# Changing an antibody Fv against a HIT domain

The target is a HIT domain from Betaproteobacteria.

Target sequence: MQHHAPSPYLCPFCAIAAGAESDAVVFNDGKAIGVLGLHQKVGNEGHILVMPVGHFENLYELPSELTGHLFLVTQLLARGIKRAFGTDGITVLQNNEPAGDQDVWHAHIHVIPRFTGDQFHARQGAFMPLAERAKLATTIRAALQSAGT

Starting Fv, numbered sequentially along each chain: VH: DVQLQESGPSLVKPSQTLSLTCSVTGDSNIFMSRSWIRKFPGNRLEYMGYVGLLDYTYYNPSLKSRISITRDTSKNQYYLDLNSVTTEDTATYYCANSNFDYWGQGTLVTVSA VL: DIVLTQSPATLSVTPGNSVSLSCRASQSIGSSLHWYQQKSHESPRLLIKYADILESGIPSRFRGRGRGTRFRLSINSVETEDFGMYFCQQNYDLIDTFGGGTKLEIK

In silico complex, binder last:
Amino acid sequence: MQHHAPSPYLCPFCAIAAGAESDAVVFNDGKAIGVLGLHQKVGNEGHILVMPVGHFENLYELPSELTGHLFLVTQLLARGIKRAFGTDGITVLQNNEPAGDQDVWHAHIHVIPRFTGDQFHARQGAFMPLAERAKLATTIRAALQSAGT
Amino acid sequence: DVQLQESGPSLVKPSQTLSLTCSVTGDSNIFMSRSWIRKFPGNRLEYMGYVGLLDYTYYNPSLKSRISITRDTSKNQYYLDLNSVTTEDTATYYCANSNFDYWGQGTLVTVSA
Amino acid sequence: DIVLTQSPATLSVTPGNSVSLSCRASQSIGSSLHWYQQKSHESPRLLIKYADILESGIPSRFRGRGRGTRFRLSINSVETEDFGMYFCQQNYDLIDTFGGGTKLEIK
């Protein structure tokens, strides 16, 4: 398989797995992490990323059982986001390679809060500081705990 | 502070089932999966498996037909059952968070007639 | 399974001298390699995570490096409290594995 990451690659998601930006993390079971993305769209705040702790560049390189685990985590977090923000829907997507819109070379699944009429595809995300992402993370964690998991 | 502690018998006879309990206190992360690891007399470590989200388990293939790892989330306890033990299963058994930041104290289990 | 091979099995050192321990993986695991210390009658203690990140509270004389299949743990100016077993561990996939260990002992 062709790799697209530069050599060397300072992977930001490996840094998160090692403890960076822990205030933005909403899920960590030692195998997978759910974290608030750096960029958030106004009106769709609560966009999280689900990723393995190990470095796999894309979907094709994930071991099959880890792939299944990531999607179970995605399901859990989608329910949490829906409860936390009262969404009308959830978009789940996973991008591979530059033509597939991948821009971080560590496999990750997007879980995005959606609302009727939200104009999601017409808007661009903006950087959200860690302190603000931490507030969103607190809300999401609370929703996950109240669900009784 | 996260604390893990193993408990169970220190002596088990060959062909019996080894059963251990890991009790966890002080952990606010309700999603953390927990793993069992053992250390043989020669200081070799072996990862045995874990239990986590939705009671999903992963087991080391070398143990797959003999091992069962379960949990009781209301007690925050994690259990190891290893069936049909032999003297080669003599080891110190540890439980740990699956990112291995916290380990239990370990419990020595001797398998002998 | 990903096999981790540690060498040497035993390393004898006079306190004050520096040492380097080796861990080799049977396949590339990126930076997903972690180092533990285990002293007699104690549980393993995390020293280095993700090849080169020092865990909080660990003395700066410990240093990790490596990527892919070859990793090293260095201890500058070994102190008497450093003697014991050292293990590497990988978490690249769902099934973790450990190296066989290096015993660091007083010369």

Every structure and outcome here reflects a computed view of the interface, not a laboratory measurement.

## Design 1

True or false: with VL Ser32Tyr/Tyr50Ile, predicted binding falls below that of the starting Fv, the first reference. True, far below. In the reference, VL Tyr50 rests on target Ala17 and Ala18, and VL Ser32 grazes target Gly54 and His55. The variant has no reliable pose, so lost aromatic packing and crowding are only possible causes.

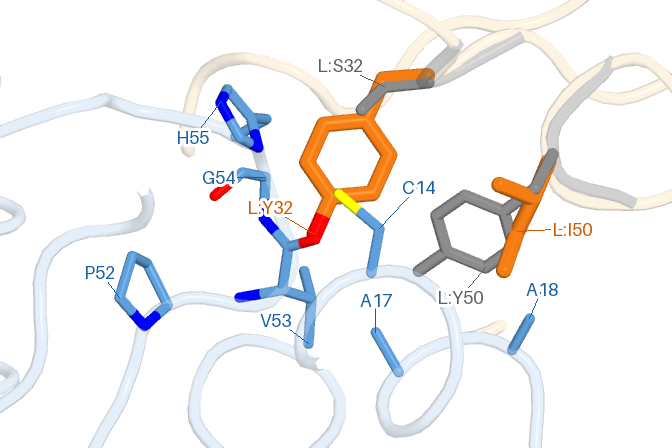
VL Ser32Tyr/Tyr50Ile on the reference pose, with old side chains gray, new ones orange, and target Ala17, Ala18, Gly54 and His55 blue. Here and below, any dashes link polar atoms that lie close in one sampled model; only those that persist from model to model count as bonds in the text.

## Design 2

Does VH Tyr56His with VL Leu94Gln favour predicted binding or disfavour it? It strongly disfavours it. VH Tyr56 has no stable contact, but VL Leu94 lies against target Lys31, Glu65 and Leu66. Polar glutamine may suit that spot poorly, though no dependable pose emerges to show it.

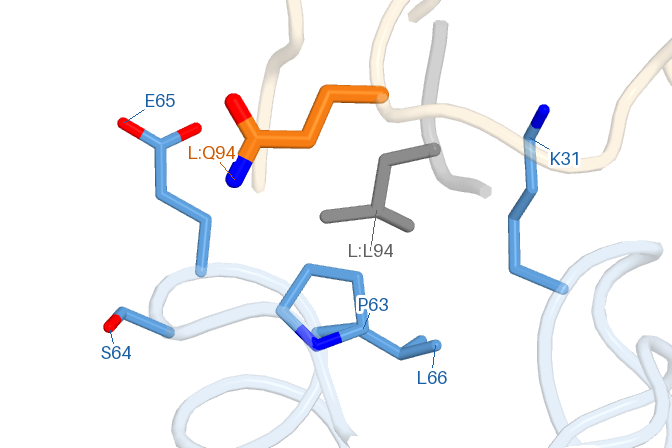
VL Leu94Gln on the reference pose, with target Lys31, Glu65 and Leu66.

## Design 3

For predicted binding, is VH Tyr58Leu with VL Lys49Tyr an upgrade or a downgrade? A large downgrade. VH Tyr58 meets target Glu65, and framework VL Lys49 hydrogen-bonds to the backbone of target Ala18. Losing either could matter, but the variant cannot be placed reliably.

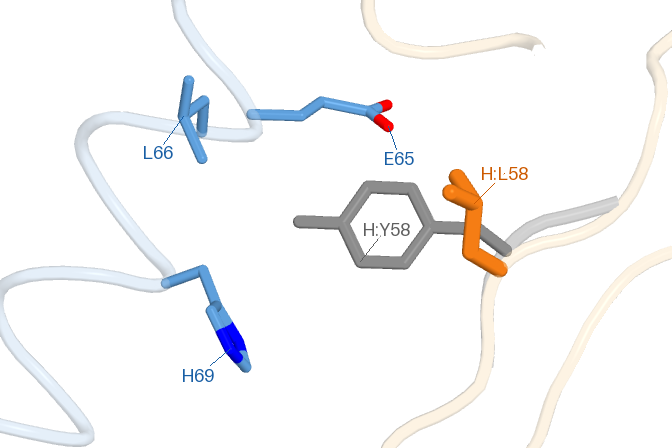
VH Tyr58Leu on the reference pose, with target Glu65, Leu66 and His69.

## Design 4

True or false: VH Met32Ser/Ser33His is expected to bind less well than the reference. True. VH position 32 loses its faint touch on target Asn28, while histidine turns a brush with target Asp29 into packing against both it and Phe27. The added contact does not explain the decline.

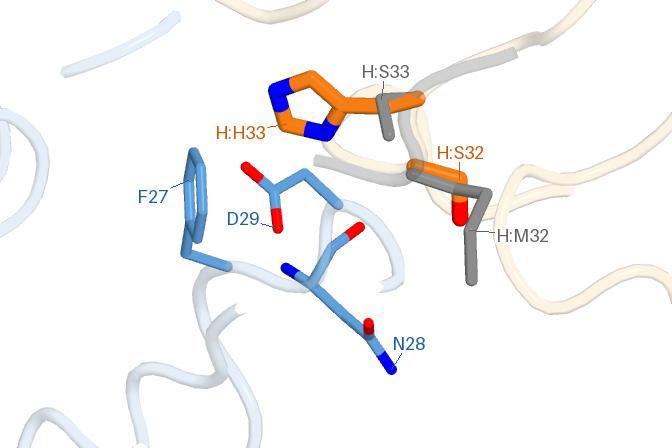
VH Met32Ser/Ser33His near target Phe27, Asn28 and Asp29, with the reference laid onto the new pose.

## Design 5

Does VH Phe31Trp with VL Leu94Glu help or hinder modelled binding? It hinders it greatly, leaving no trustworthy pose. Tryptophan may be too large where VH Phe31 meets target Phe27 and Leu144. Alternatively, glutamate at VL position 94 may be repelled by target Glu65.

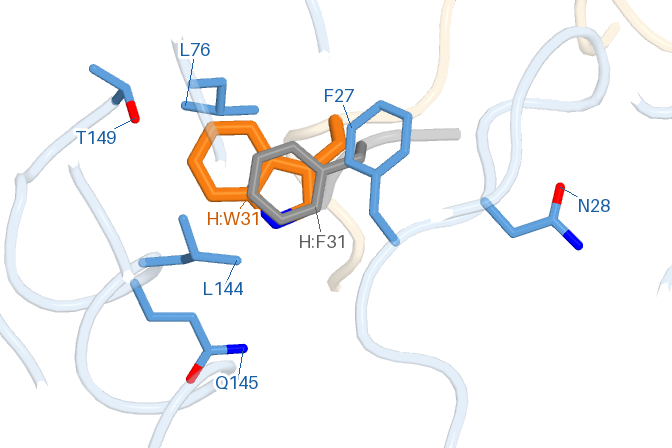
VH Phe31Trp with target Phe27, Leu76 and Leu144.

## Design 6

Is VH Tyr50Gln with VL Asp96Trp a predicted upgrade or downgrade? A steep downgrade. Glutamine replaces a marginal contact with a hydrogen bond to target Asp29's backbone. Tryptophan lies against target Gly30 and Lys31 but removes the salt bridge to that lysine, a loss the new contacts may not repay.

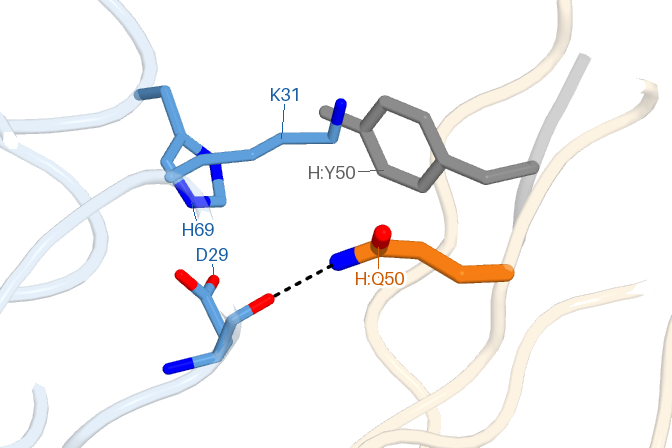
VH Tyr50Gln with target Asp29, Lys31 and His69.

## Design 7

True or false: VH Ser33Lys with VL Asp93Leu weakens predicted binding. True, severely. In the reference, VH Ser33 skims target Asp29 and VL Asp93 sits against target Pro63. Both changes alter charge and size, and without a credible pose the cause stays open.

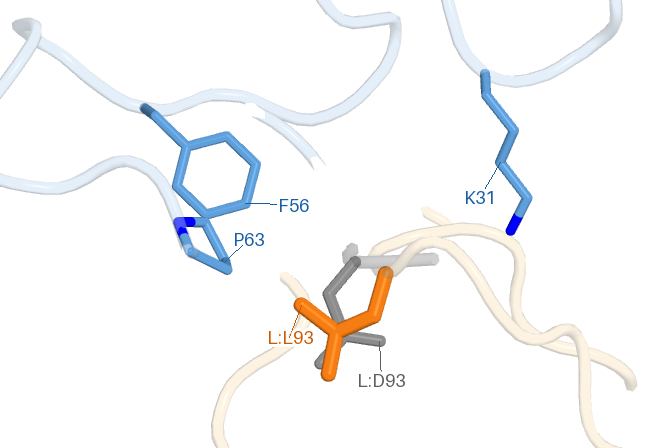
VL Asp93Leu with target Lys31, Phe56 and Pro63.

## Design 8

Does VH Gly52Ser/Leu54Phe favour computed binding or disfavour it? It favours it, and becomes the reference. Neither old residue has a lasting contact. Now VH Phe54 covers target His69, Leu72, Val73 and Leu76, while VH Ser52 just reaches that histidine. Burying this largely hydrophobic helix face probably helps, although the changes are not tested separately.

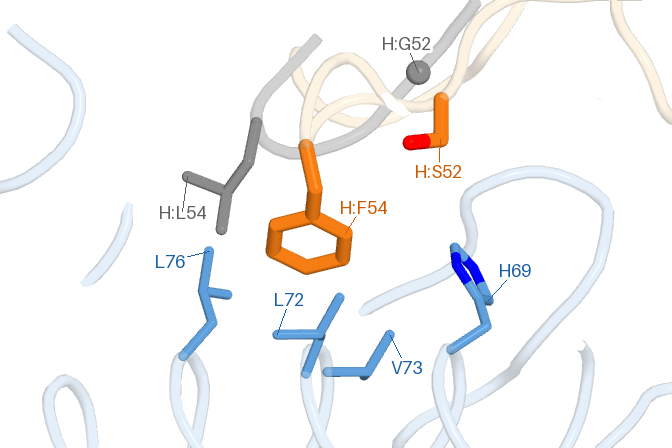
VH Gly52Ser/Leu54Phe with target His69, Leu72, Val73 and Leu76.

## Design 9

For modelled binding, is VH Phe54Tyr with VL Asp93Ser an upgrade or a downgrade? A major downgrade. The pose moves, and tyrosine meets target Phe27 and Leu76, leaving His69, Leu72 and Val73. Its hydroxyl may be awkward to bury there. VL Ser93 also gives up the packing against target Pro63.

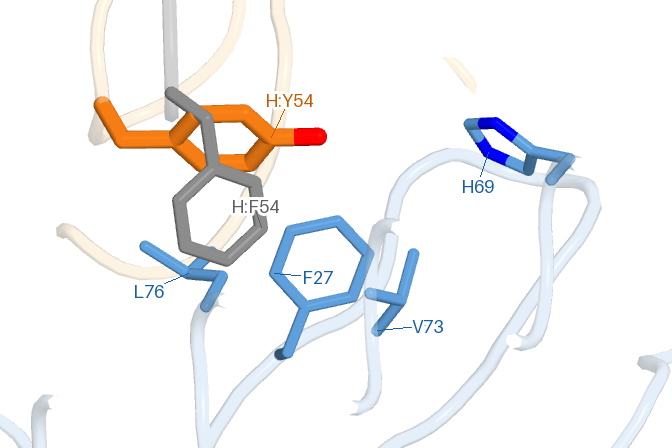
VH Phe54Tyr near target Phe27, His69, Val73 and Leu76, with the reference laid onto the new pose.

## Design 10

True or false: VH Ser98Thr with VL Gly30Ser is predicted to bind less well than the reference. False; predicted binding improves, and both changes carry forward into a new reference. Threonine, one methyl larger, settles against target Gly30 and Lys31, which serine only grazes. VL Ser30 adds contact with target His55. Both may fill small gaps.

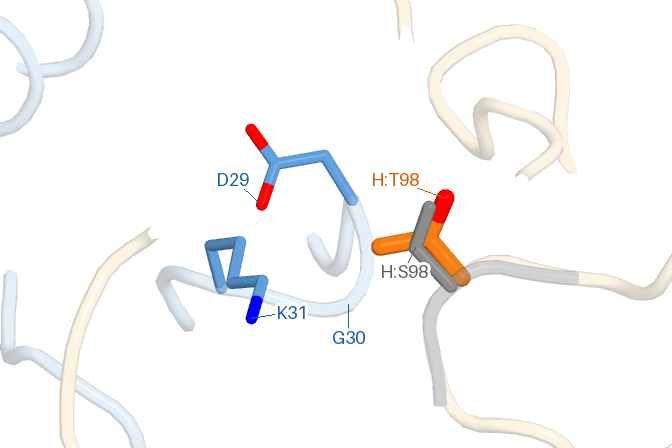
VH Ser98Thr with target Asp29, Gly30 and Lys31.

## Design 11

Does VH Leu53Phe with VL Ile95Leu favour predicted binding or disfavour it? It sharply disfavours it. VH position 53 trades target Phe27 and Asp29 for Leu76 and Gly148, and VH Asn29 loses its hydrogen bond to target Asn28. VL position 95 hardly reaches target Lys31 with either side chain.

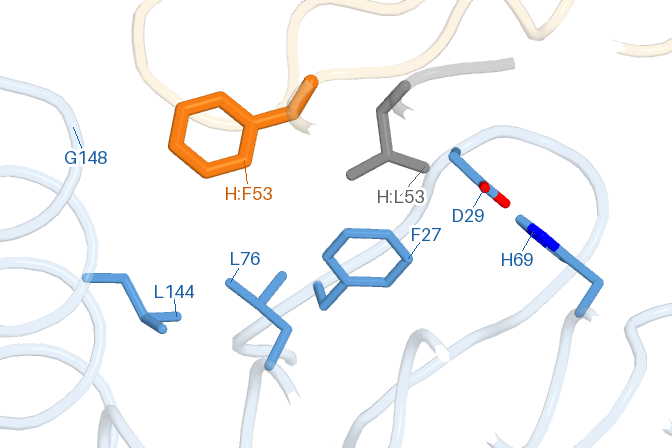
VH Leu53Phe with target Phe27, Asp29, Leu76 and Gly148.

## Design 12

Is VH Phe31Tyr/Ser33Lys a step up or down in expected binding? A long step down. Tyrosine keeps target Phe27 and Leu144 but loses Leu76, perhaps because its hydroxyl suits the nonpolar patch poorly. Lysine reaches target Asp29 without forming a salt bridge, while VH Leu53 loses contact with that aspartate.

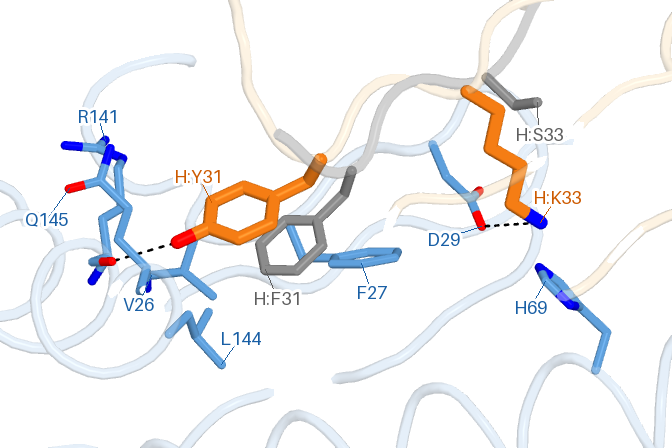
VH Phe31Tyr/Ser33Lys with target Phe27, Asp29 and Leu144.

## Design 13

True or false: VH Leu53Phe with VL Ser31Thr lowers predicted binding. False; it is about level, and the reference stays. Phenylalanine again leaves target Phe27 and Asp29 for Leu76, and VL position 31 loses a faint touch on target Cys14. The ring thus seems tolerable, which casts suspicion on VL Ile95Leu, or the pairing, in design 11.

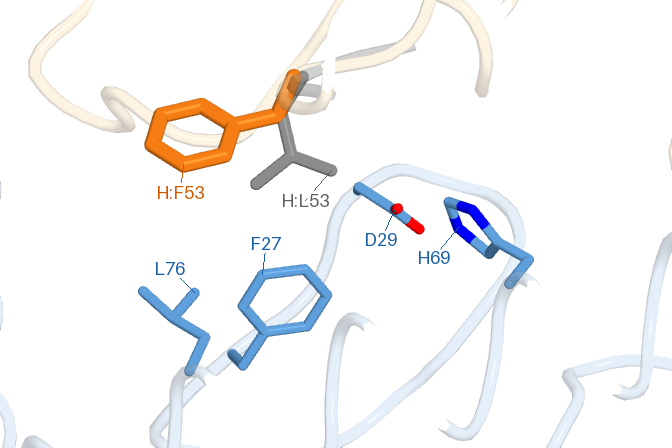
VH Leu53Phe with target Phe27, Asp29, His69 and Leu76.

## Design 14

Does VH Ser52Gly/Leu53Tyr help or hinder computed binding? It hinders it. Glycine drops the light touch on target His69, and tyrosine swaps target Phe27 and Asp29 for Leu76. Since design 13 tolerates the same swap, the added hydroxyl or the missing serine may be responsible.

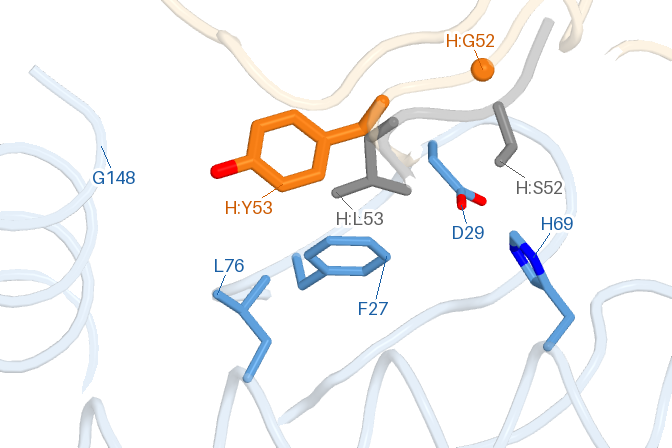
VH Ser52Gly/Leu53Tyr with target Phe27, Asp29, His69 and Leu76.

## Design 15

For predicted binding, is VL Tyr92Glu/Asp93Ser an upgrade or a downgrade? A large downgrade. Glutamate retains target Phe56 but loses tyrosine's packing on target His55 and the hydrogen bond to its backbone. Serine keeps a backbone hydrogen bond to target Lys31 but leaves Pro63. Either change could account for the fall.

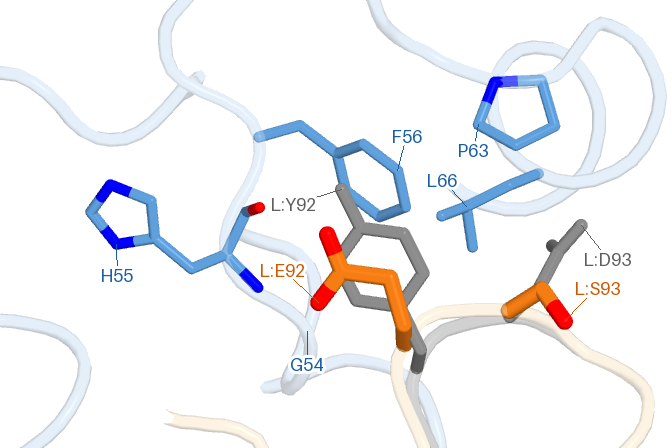
VL Tyr92Glu/Asp93Ser with target His55, Phe56 and Pro63.

## Design 16

True or false: VL Tyr50Lys/Asp96Glu is modelled to bind less well than the reference. True, by a wide margin. Lysine exchanges packing on target Ala17 and Ala18 for a hydrogen bond to target Val53's backbone, and VL Ser30 and Tyr92 lose target His55. Glutamate preserves the salt bridge to target Lys31, so the missing ring seems the likelier cause.

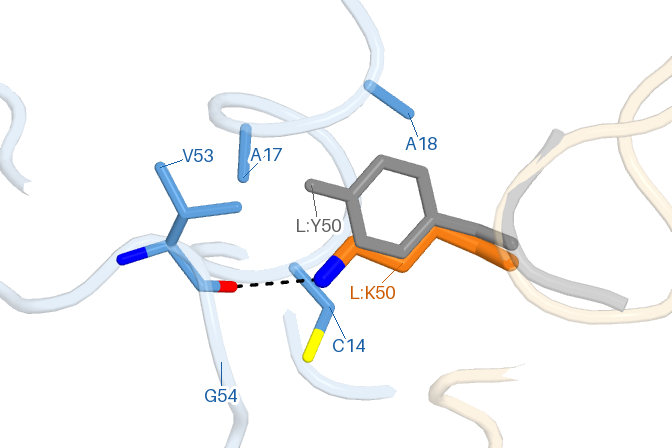
VL Tyr50Lys with target Ala17, Ala18 and Val53.

## Design 17

Does VH Asn99Arg with VL Ser30Thr favour predicted binding or disfavour it? It disfavours it. Where asparagine only brushes target Gly30, arginine stretches along target Asn28 to Gly30 and hydrogen-bonds to Asn28's backbone. VH Asn29 and Met32 lose contacts on that loop, suggesting competition for space. VL Thr30 still meets target His55.

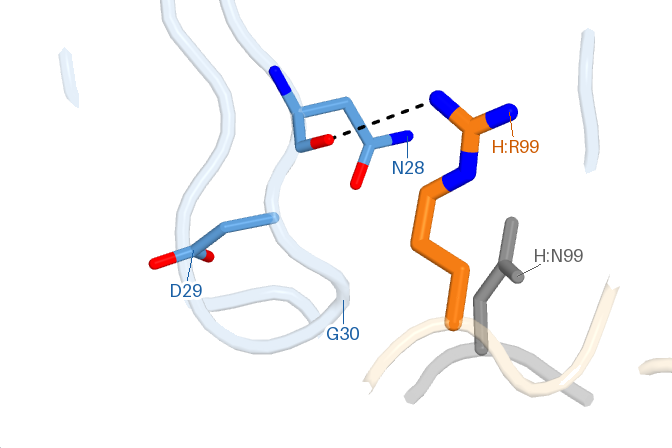
VH Asn99Arg with target Asn28, Asp29 and Gly30.

## The resulting Fv

Design 10 is the best overall, carrying VH Gly52Ser/Leu54Phe/Ser98Thr and VL Gly30Ser. It is predicted to bind far better than the start, with a confidently modelled interface.

Final sequence: VH: DVQLQESGPSLVKPSQTLSLTCSVTGDSNIFMSRSWIRKFPGNRLEYMGYVSLFDYTYYNPSLKSRISITRDTSKNQYYLDLNSVTTEDTATYYCANTNFDYWGQGTLVTVSA VL: DIVLTQSPATLSVTPGNSVSLSCRASQSISSSLHWYQQKSHESPRLLIKYADILESGIPSRFRGRGRGTRFRLSINSVETEDFGMYFCQQNYDLIDTFGGGTKLEIK

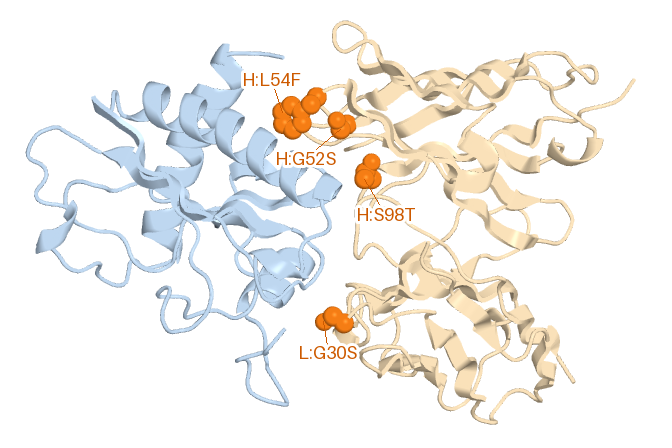
The final complex, with the target pale blue, the binder pale orange and side chains that differ from the start as orange spheres.

## What this target wants

The predictions favour phenylalanines over the target's hydrophobic surface: VH Phe31 on Phe27, Leu76 and Leu144, and VH Phe54 on the helix face from His69 to Leu76. Around target Lys31, they favour acidic VL Asp96, nonpolar VL Leu94 and compact VH Thr98, with VL Asp93 beside target Pro63. They also prefer aromatic VL Tyr50 on target Ala17 and Ala18, and VL Tyr92 with small VL Ser30 at target His55.

Changes come in pairs, so individual blame remains an inference. Still, the predictions discourage tyrosine in place of either phenylalanine, bulky residues at VH 33, polar ones at VL 94, and replacing VL Tyr50, Tyr92 or Asp93. Extra contacts alone do not ensure better predicted binding, especially when they displace existing ones.